User: What surface does the binder cover on its target, the putative ribonuclease P protein subunit p14 from Stichopus japonicus?

The target sequence is: MEGEFERIVLKSPQYHYMMVQLDLFGAKANFDSDLFKNLIMKALKGLHGDVGGSISVDIIRFEKKSLKSILRVPSIGLVKVWSALTLYSSHNDKPCHFKVSKVSPHLPSLSVNSRDFTSELLLEKV

The starting minibinder, 65 residues long, is: HSPLSSEERARRREKARVSREGDREEIRILRRFRVAAESGDYREAERLRALFLRKMAEVDRFLAQ

A model of the two together, with the target as the first chain:
């Protein structure tokens, strides 16, 4: 009976990966990955307070020229990160947007056209 | 084996369901917000921002019980 001691099987992924690009609408900025992460954490703290600021966000990849990134976030914090980025609209009184283009529990699938599949993974059936 | 009572297991399942449904609804609002903002419909974008914040607070309050 049991399965009480067999293989540990994760019922849901521990992390999700997000493809995110910062759009400054033509404004110049010399962003490195540290500043990019600081903006993400500012957005999280601003919208969600200390709960948002405690979410562990990792930048897996960052392209300085395009301001594109791949983030790894804990799955339980995914919607909080997604909302903070989507609703963030200015930095130092200049307009900016984070564009979230793909979200997936698997890093390789971010290069695959799977927008409906990604949405189903995030929402999981009831 | 679970050390949790039948009632506590039911409560945890209900919280998980509310969390998943909340996540889905919140994501729908965020996608509508992005469409409105990108199309220049800032009145609708502000309305959707307020809707999102209200829904988020409602779900967070329920899950904190």
């Amino acid at each position: 009976m049991e399965g009480e001691f067999e293989r540990i099987v994760l019922k849901s992924p521990q992390y999700h990966y997000m493809m995110v690009q910062l759009d400054l609408f033509g404004a110049k900025a010399n962003f490195d990955s540290d500043l990019f992460k600081n903006l993400i954490m500012k957005a999280l703290k601003g919208l969600h307070g200390d709960v948002g600021g405690s979410i562990s966000v990792d930048i897996i990849r960052f392209e300085k020229k395009s301001l594109k990134s791949i983030l790894r976030v804990p799955s339980i914090g995914l919607v909080k990160v997604w909302s903070a980025l989507t609703l963030y609209s200015s930095h130092n009184d200049k307009p900016c947007h984070f564009k979230v283009s793909k979200v997936s529990p698997h890093l390789p699938s971010l290069s695959v056209n799977s927008r409906d599949f990604t949405s189903e993974l995030l929402l999981e059936k009831v | 084996h679970s050390p949790l009572s039948s009632e506590e297991r039911a409560r945890r399942r209900e919280k998980a369901r509310v969390s998943r449904e909340g996540d889905r609804e919140e994501i729908r609002i965020l996608r509508r917000f992005r469409v409105a903002a990108e199309s220049g419909d800032y009145r609708e974008a502000e309305r959707l921002r307020a809707l999102f914040l209200r829904k988020m607070a409602e779900v967070d309050r329920f899950l904190a019980q």

Reply: It covers a largely helical face of the target, including Val79, Trp82, Ser83, Thr86 and Leu87, and extends to a neighbouring strand. The binder lays two helices against this surface. Every structure and outcome here is computed, with no assay behind it. Each trial is compared with the incumbent, the best design so far.

User: What does Glu26Arg do in the binder's first helix?

Reply: Predicted binding is greatly reduced. Glu26 rests against the target's Val79, and with arginine the complex has no reliable placement. The longer side chain or reversed charge may be responsible, but there are no trustworthy new contacts to tell which.

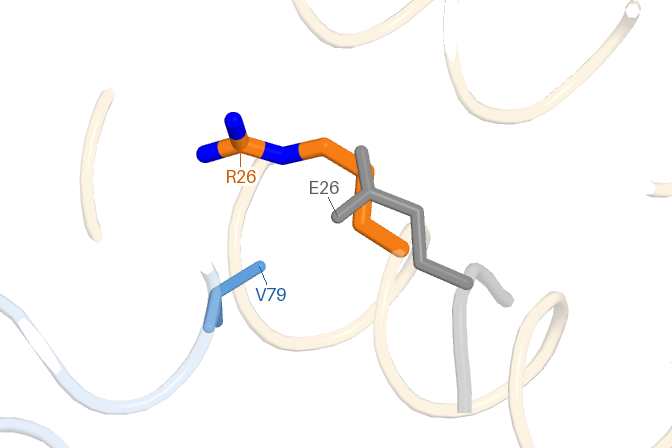
Glu26Arg beside the target's Val79, with the old side chain gray, the new one orange and target residues blue. In every panel, a dashed line is a polar contact in that particular model; the discussion ignores those that don't recur across predictions.

User: And Glu38Asp, further along that helix?

Reply: It ranks higher and becomes the incumbent. Glu38 has no consistent contact with the target, while the shorter aspartate keeps the charge and just grazes the target's His97. So faint a contact does not explain the gain.

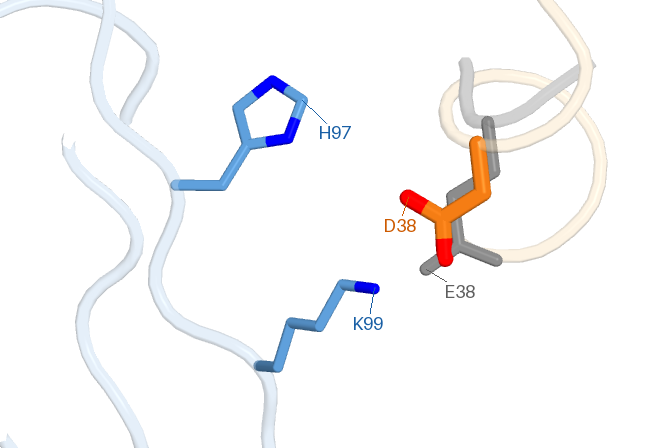
Glu38Asp with the target's His97 and Lys99.

User: How does Arg49Val fare in the second helix?

Reply: It is a far poorer predicted binder. Arg49 lies against the target's Leu87 and hydrogen-bonds to its backbone. Valine is short and has no side-chain donor, so it probably cannot fill that role, and the binder's position becomes uncertain.

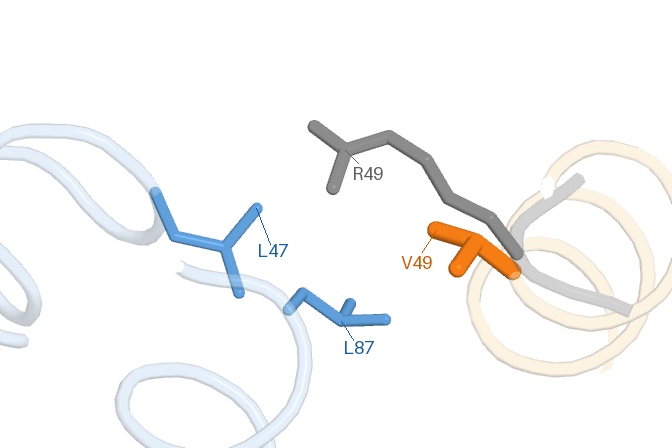
Arg49Val, with the variant overlaid on the earlier pose, near the target's Leu47 and Leu87.

User: What about Ala37Arg in the first helix?

Reply: Predicted binding is improved, and this change is carried forward. Ala37 makes no lasting contact. As the binder shifts, arginine leans on the target's His97 and hydrogen-bonds to the backbone of Thr86 and Tyr88. Its length and donor-rich tip appear to give it access to backbone oxygens that alanine leaves unused.

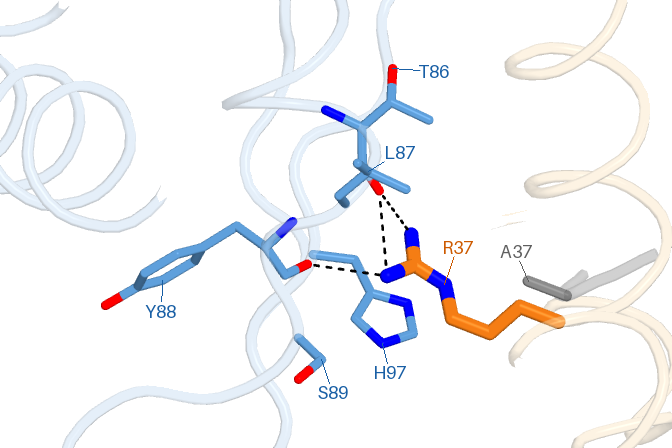
Ala37Arg with the target's Thr86, Leu87, Tyr88, Ser89 and His97.

User: What happens with Arg37Ile?

Reply: The variant ranks far lower. The hydrogen bonds to the target's Thr86 and Tyr88 disappear along with the His97 contact, and the binder moves. Isoleucine makes no dependable contact in return, which suggests that hydrophobic bulk cannot stand in for reach and polarity here.

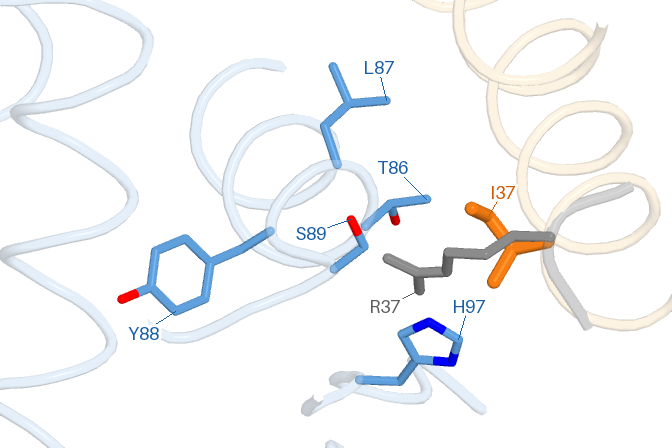
Arg37Ile with the target's Thr86, Leu87, Tyr88, Ser89 and His97.

User: How does Leu30Met compare, in the same helix?

Reply: It underperforms in silico. Leu30 nestles among the target's Trp82, Ser83, Thr86 and Leu87. Methionine loses Leu87, the pose shifts, and the binder's Glu26 comes away from Val79. Both side chains are hydrophobic, so leucine's branched shape probably fits this patch more closely.

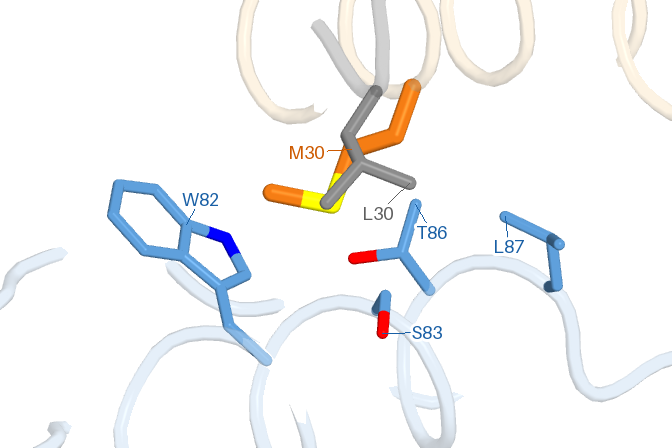
Leu30Met with the target's Trp82, Ser83, Thr86 and Leu87.

User: What does Arg49Val do on the present incumbent?

Reply: Predicted binding is again sharply reduced. In this incumbent, Arg49 touches the target's Leu87 without the hydrogen bond, yet valine still leaves the complex without a credible arrangement. That hints that the length of the side chain matters as well as its tip.

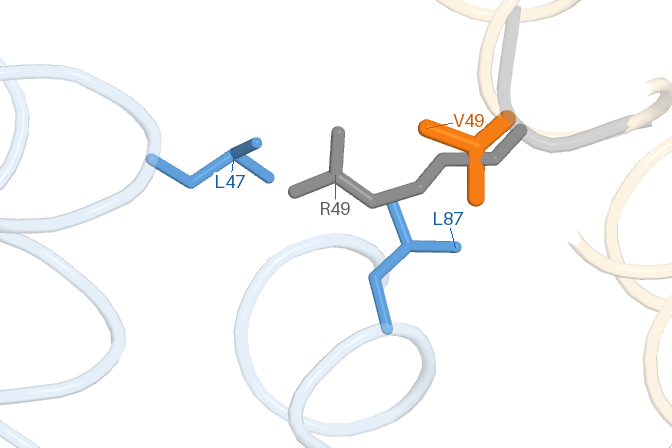
Arg49Val, with the variant superposed on the earlier pose, beside the target's Leu47 and Leu87.

User: And Arg34Gln, in the first helix?

Reply: This is a better predicted binder, and it takes over as the incumbent. Arg34 hydrogen-bonds to the backbone of the target's Val100. Glutamine keeps that bond and also settles against Lys99 and Val100. The pose adjusts, and the binder's Arg37 exchanges its bond to Tyr88 for bonds to His97 and the Phe98 backbone. A shorter, neutral side chain may let the helix sit more snugly along this strand, especially beside a positively charged lysine.

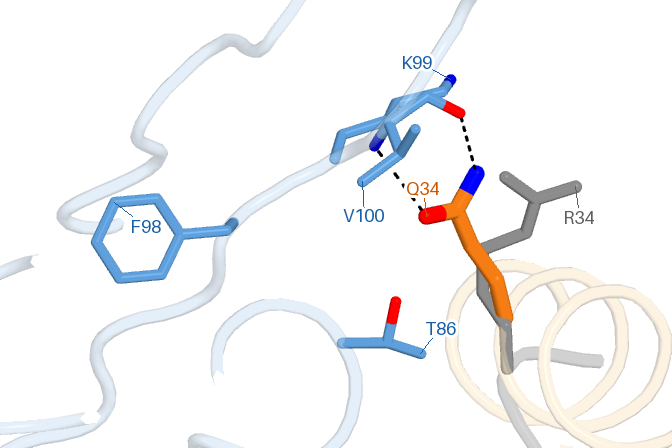
Arg34Gln with the target's Thr86, Phe98, Lys99 and Val100.

User: What comes of Leu30Gln?

Reply: It underperforms badly in silico. Glutamine stays against the target's Trp82 and Thr86, even hydrogen-bonding to Thr86, but gives up leucine's contacts with Ser83 and Leu87. Elsewhere, the binder's Gln34 stops packing against Val100, while its Met56 reaches Leu47. The new bond seems a poor trade for nonpolar packing.

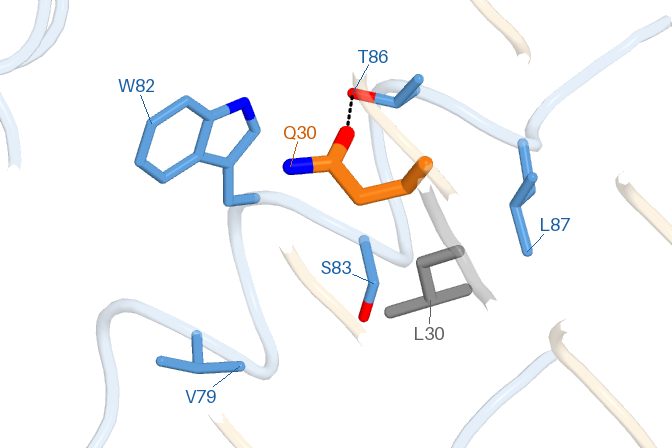
Leu30Gln with the target's Val79, Trp82, Ser83, Thr86 and Leu87.

User: What is the result of Gln34Met?

Reply: The design ranks much lower. Methionine still touches the target's Lys99, but both the packing and the backbone hydrogen bond at Val100 are gone. It is about as long as glutamine, so the missing amide is the likely cause.

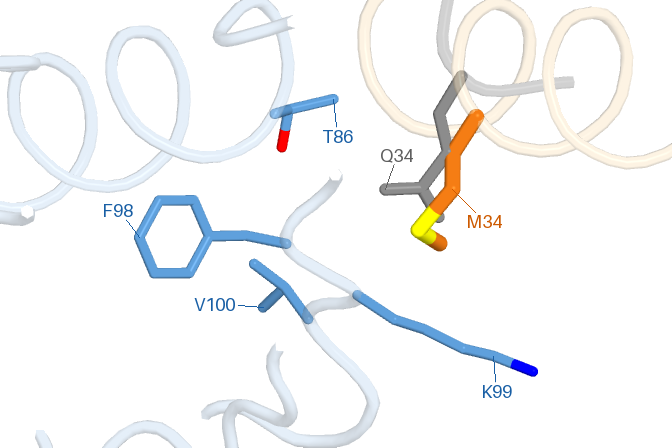
Gln34Met with the target's Thr86, Phe98, Lys99 and Val100.

User: How about Arg37Lys?

Reply: Predicted binding is reduced. Lysine remains against the target's His97 but lacks arginine's hydrogen bonds to it and to the Thr86 and Phe98 backbone. The binder's Asp38 picks up a bond to His97, while its Gln34 loses packing on Val100. The charge is the same, so arginine's advantage probably lies in a broad guanidinium group that can engage several partners at once.

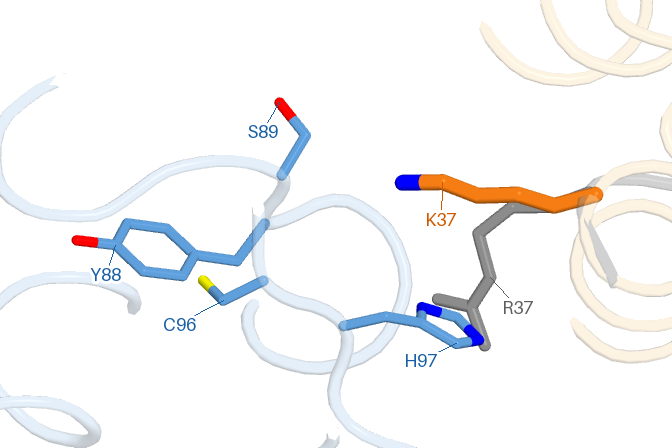
Arg37Lys, with the old binder overlaid on the new pose, near the target's Tyr88, Ser89, Cys96 and His97.

User: What does Phe52Ile do in the second helix?

Reply: Predicted binding is essentially unchanged, and the incumbent stays. Phe52 covers the target's Ser83 and Leu87, whereas isoleucine meets only Leu87. The binder's Met56 takes up the Ser83 contact, and its Leu30 loses Leu87. An aromatic ring appears dispensable here, perhaps because a neighbour compensates.

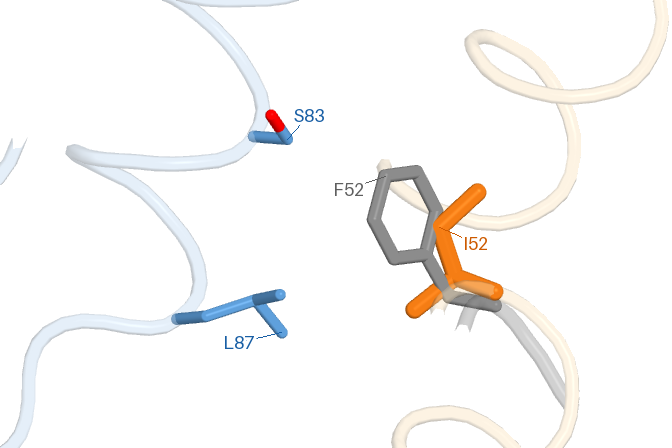
Phe52Ile with the target's Ser83 and Leu87.

User: And Gln34Phe?

Reply: It makes a much poorer predicted binder. The ring rests on the target's Lys99 but loses glutamine's hold on Val100, and the binder's Arg37 switches from the Phe98 backbone back to Tyr88. As with methionine, the likely problem is a nonpolar side chain facing backbone that offers a hydrogen bond.

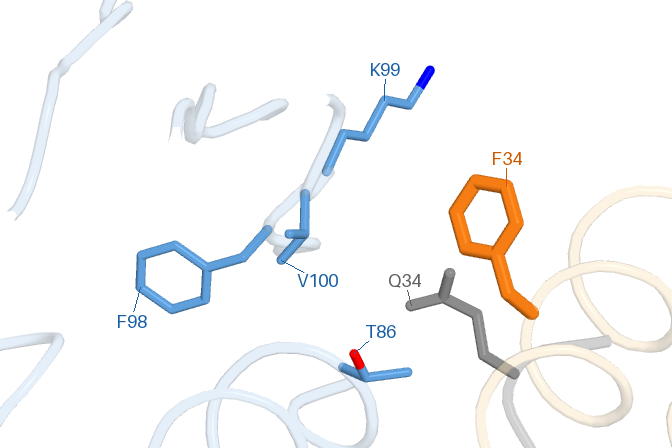
Gln34Phe with the target's Thr86, Phe98, Lys99 and Val100.

User: Where does Leu30Phe rank?

Reply: Far lower than the incumbent. Phenylalanine touches the same target residues as leucine, Trp82, Ser83, Thr86 and Leu87, but the binder is displaced. In its second helix, Phe52 and Met56 gain contact with Val79, and Leu53 with Leu47, while its Gln34 lets go of Lys99 and Val100 entirely. The larger ring seems to fit only at the expense of the strand contacts.

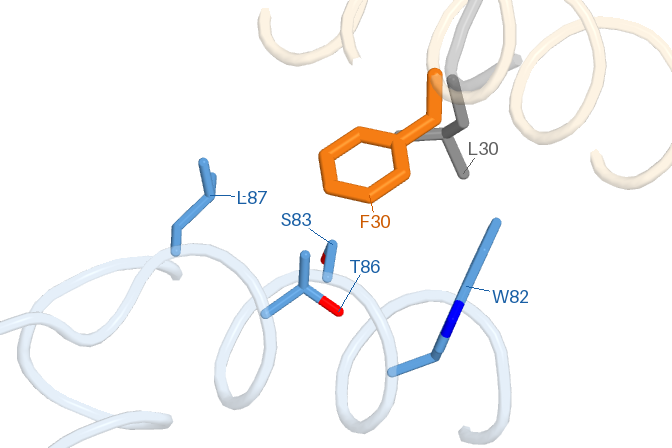
Leu30Phe, with the old binder superposed on the new pose, beside the target's Trp82, Ser83, Thr86 and Leu87.

User: What is the effect of Gln34Asn?

Reply: Predicted binding is heavily reduced. Asparagine leaves the target's Lys99 and Val100 and only brushes Thr86. The binder's Arg37 also loses its bonds to His97 and Phe98, and a salt bridge gained between its Asp60 and the target's Lys80 does not make up the difference. Asparagine has the same amide as glutamine but is one carbon shorter, apparently too short to reach the strand.

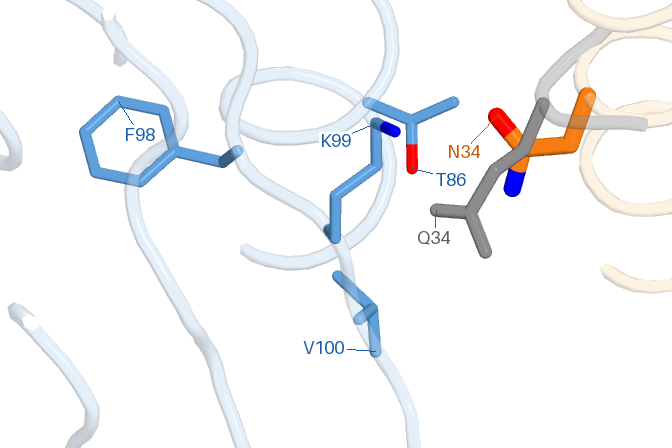
Gln34Asn with the target's Thr86, Phe98, Lys99 and Val100.

User: How does Arg49Met do?

Reply: It ranks lower. Methionine preserves the packing against the target's Leu87 but not the backbone hydrogen bond that Arg49 makes in this incumbent. The binder's Gln34 also loses packing on Val100. A long, flexible chain seems to replace part of what arginine offers, though not its polar tip.

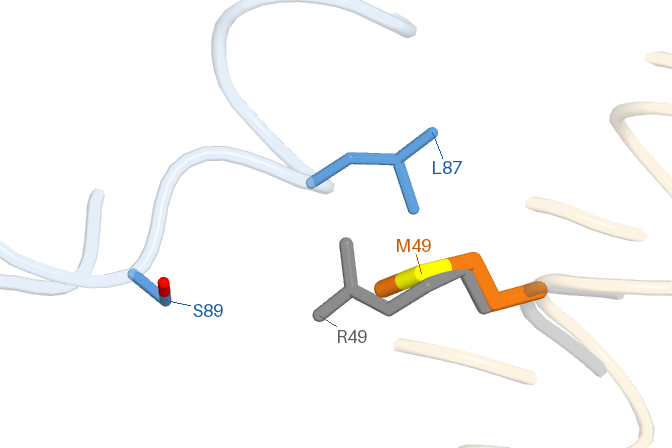
Arg49Met with the target's Leu87 and Ser89.

User: What about Asp38Arg?

Reply: The two designs rank about level, so Asp38 is kept. Aspartate here only skims the target's Lys99. Arginine lies against it, adding contact but bringing like charges together, and the binder's Arg37 trades its Phe98 bond for one to Tyr88. These effects may cancel, and the position shows no clear charge preference.

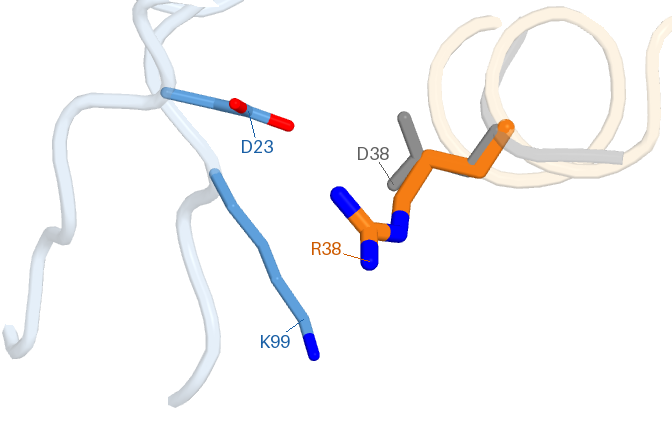
Asp38Arg with the target's Asp23 and Lys99.

User: And Met56Ala, in the second helix?

Reply: Predicted binding is about the same, and the change is not adopted. Met56 makes only glancing contact with the target's His48, and alanine has no stable contact at all. The methionine probably contributes little in this pose.

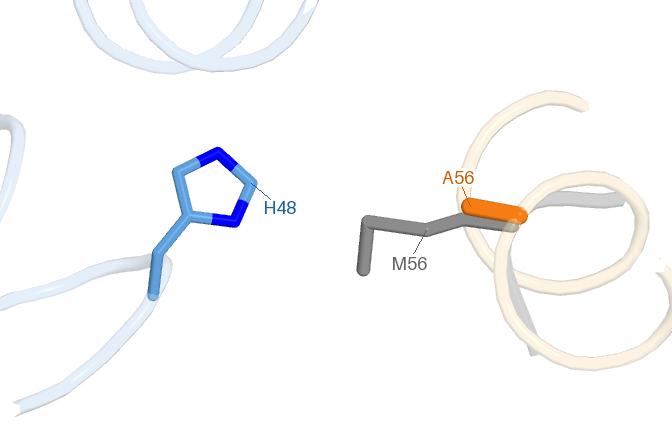
Met56Ala with the target's His48.

User: What happens with Arg49Leu?

Reply: It underperforms by a wide margin in silico. Like methionine, leucine keeps contact with the target's Leu87 and loses the backbone hydrogen bond. The contacts do not show why its penalty is larger, although a shorter, branched chain may be a worse mimic of arginine, which would also fit the valine results.

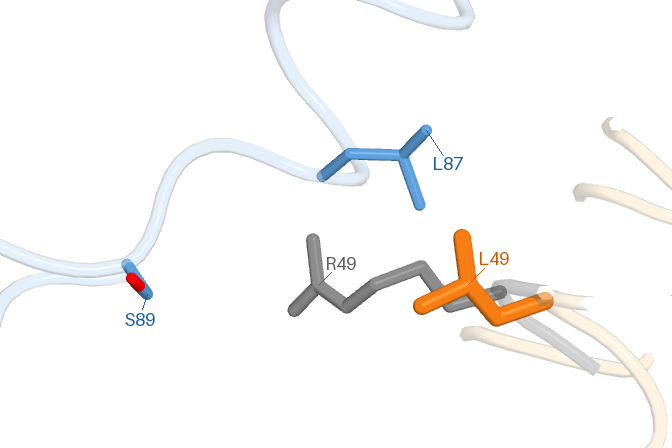
Arg49Leu with the target's Leu87 and Ser89.

User: Which design comes out best overall?

Reply: The one carrying Glu38Asp, Ala37Arg and Arg34Gln. It is a far better predicted binder than the starting design, and its interface is modelled with confidence.

Its sequence is: HSPLSSEERARRREKARVSREGDREEIRILRRFQVARDSGDYREAERLRALFLRKMAEVDRFLAQ

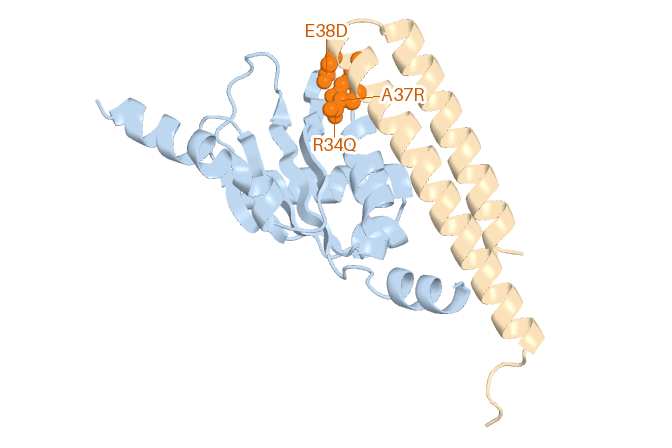
The whole final complex, with the target pale blue, the binder pale orange and the side chains that differ from the start as orange spheres.

User: So what does this target want from a binder?

Reply: The predictions favor close packing on the target's helix, combined with hydrogen bonds to the backbone around it. At binder position 30 they favor leucine, set among the target's Trp82, Ser83, Thr86 and Leu87. The binder's Asp23, Glu26, Ile27, Arg31, Phe33 and Phe52 complete the cover from Val79 to Leu87, though of these only Glu26 and Phe52 are tested.

The polar anchors appear to need both reach and suitable hydrogen-bonding groups. Glutamine is favored at binder position 34 for the target's Val100 backbone, arginine at 37 for His97 and the Thr86 and Phe98 backbone, and arginine at 49 for Leu87. Aspartate is preferred to glutamate at 38 for no evident reason, and arginine does about as well there. Position 52 tolerates isoleucine, and 56 tolerates alanine.

The predictions argue against arginine at 26, against a bulkier, unbranched or polar replacement for Leu30, and against nonpolar side chains at 34, 37 or 49. Even similar chemistry falls short when the geometry differs, as with asparagine at 34 and lysine at 37.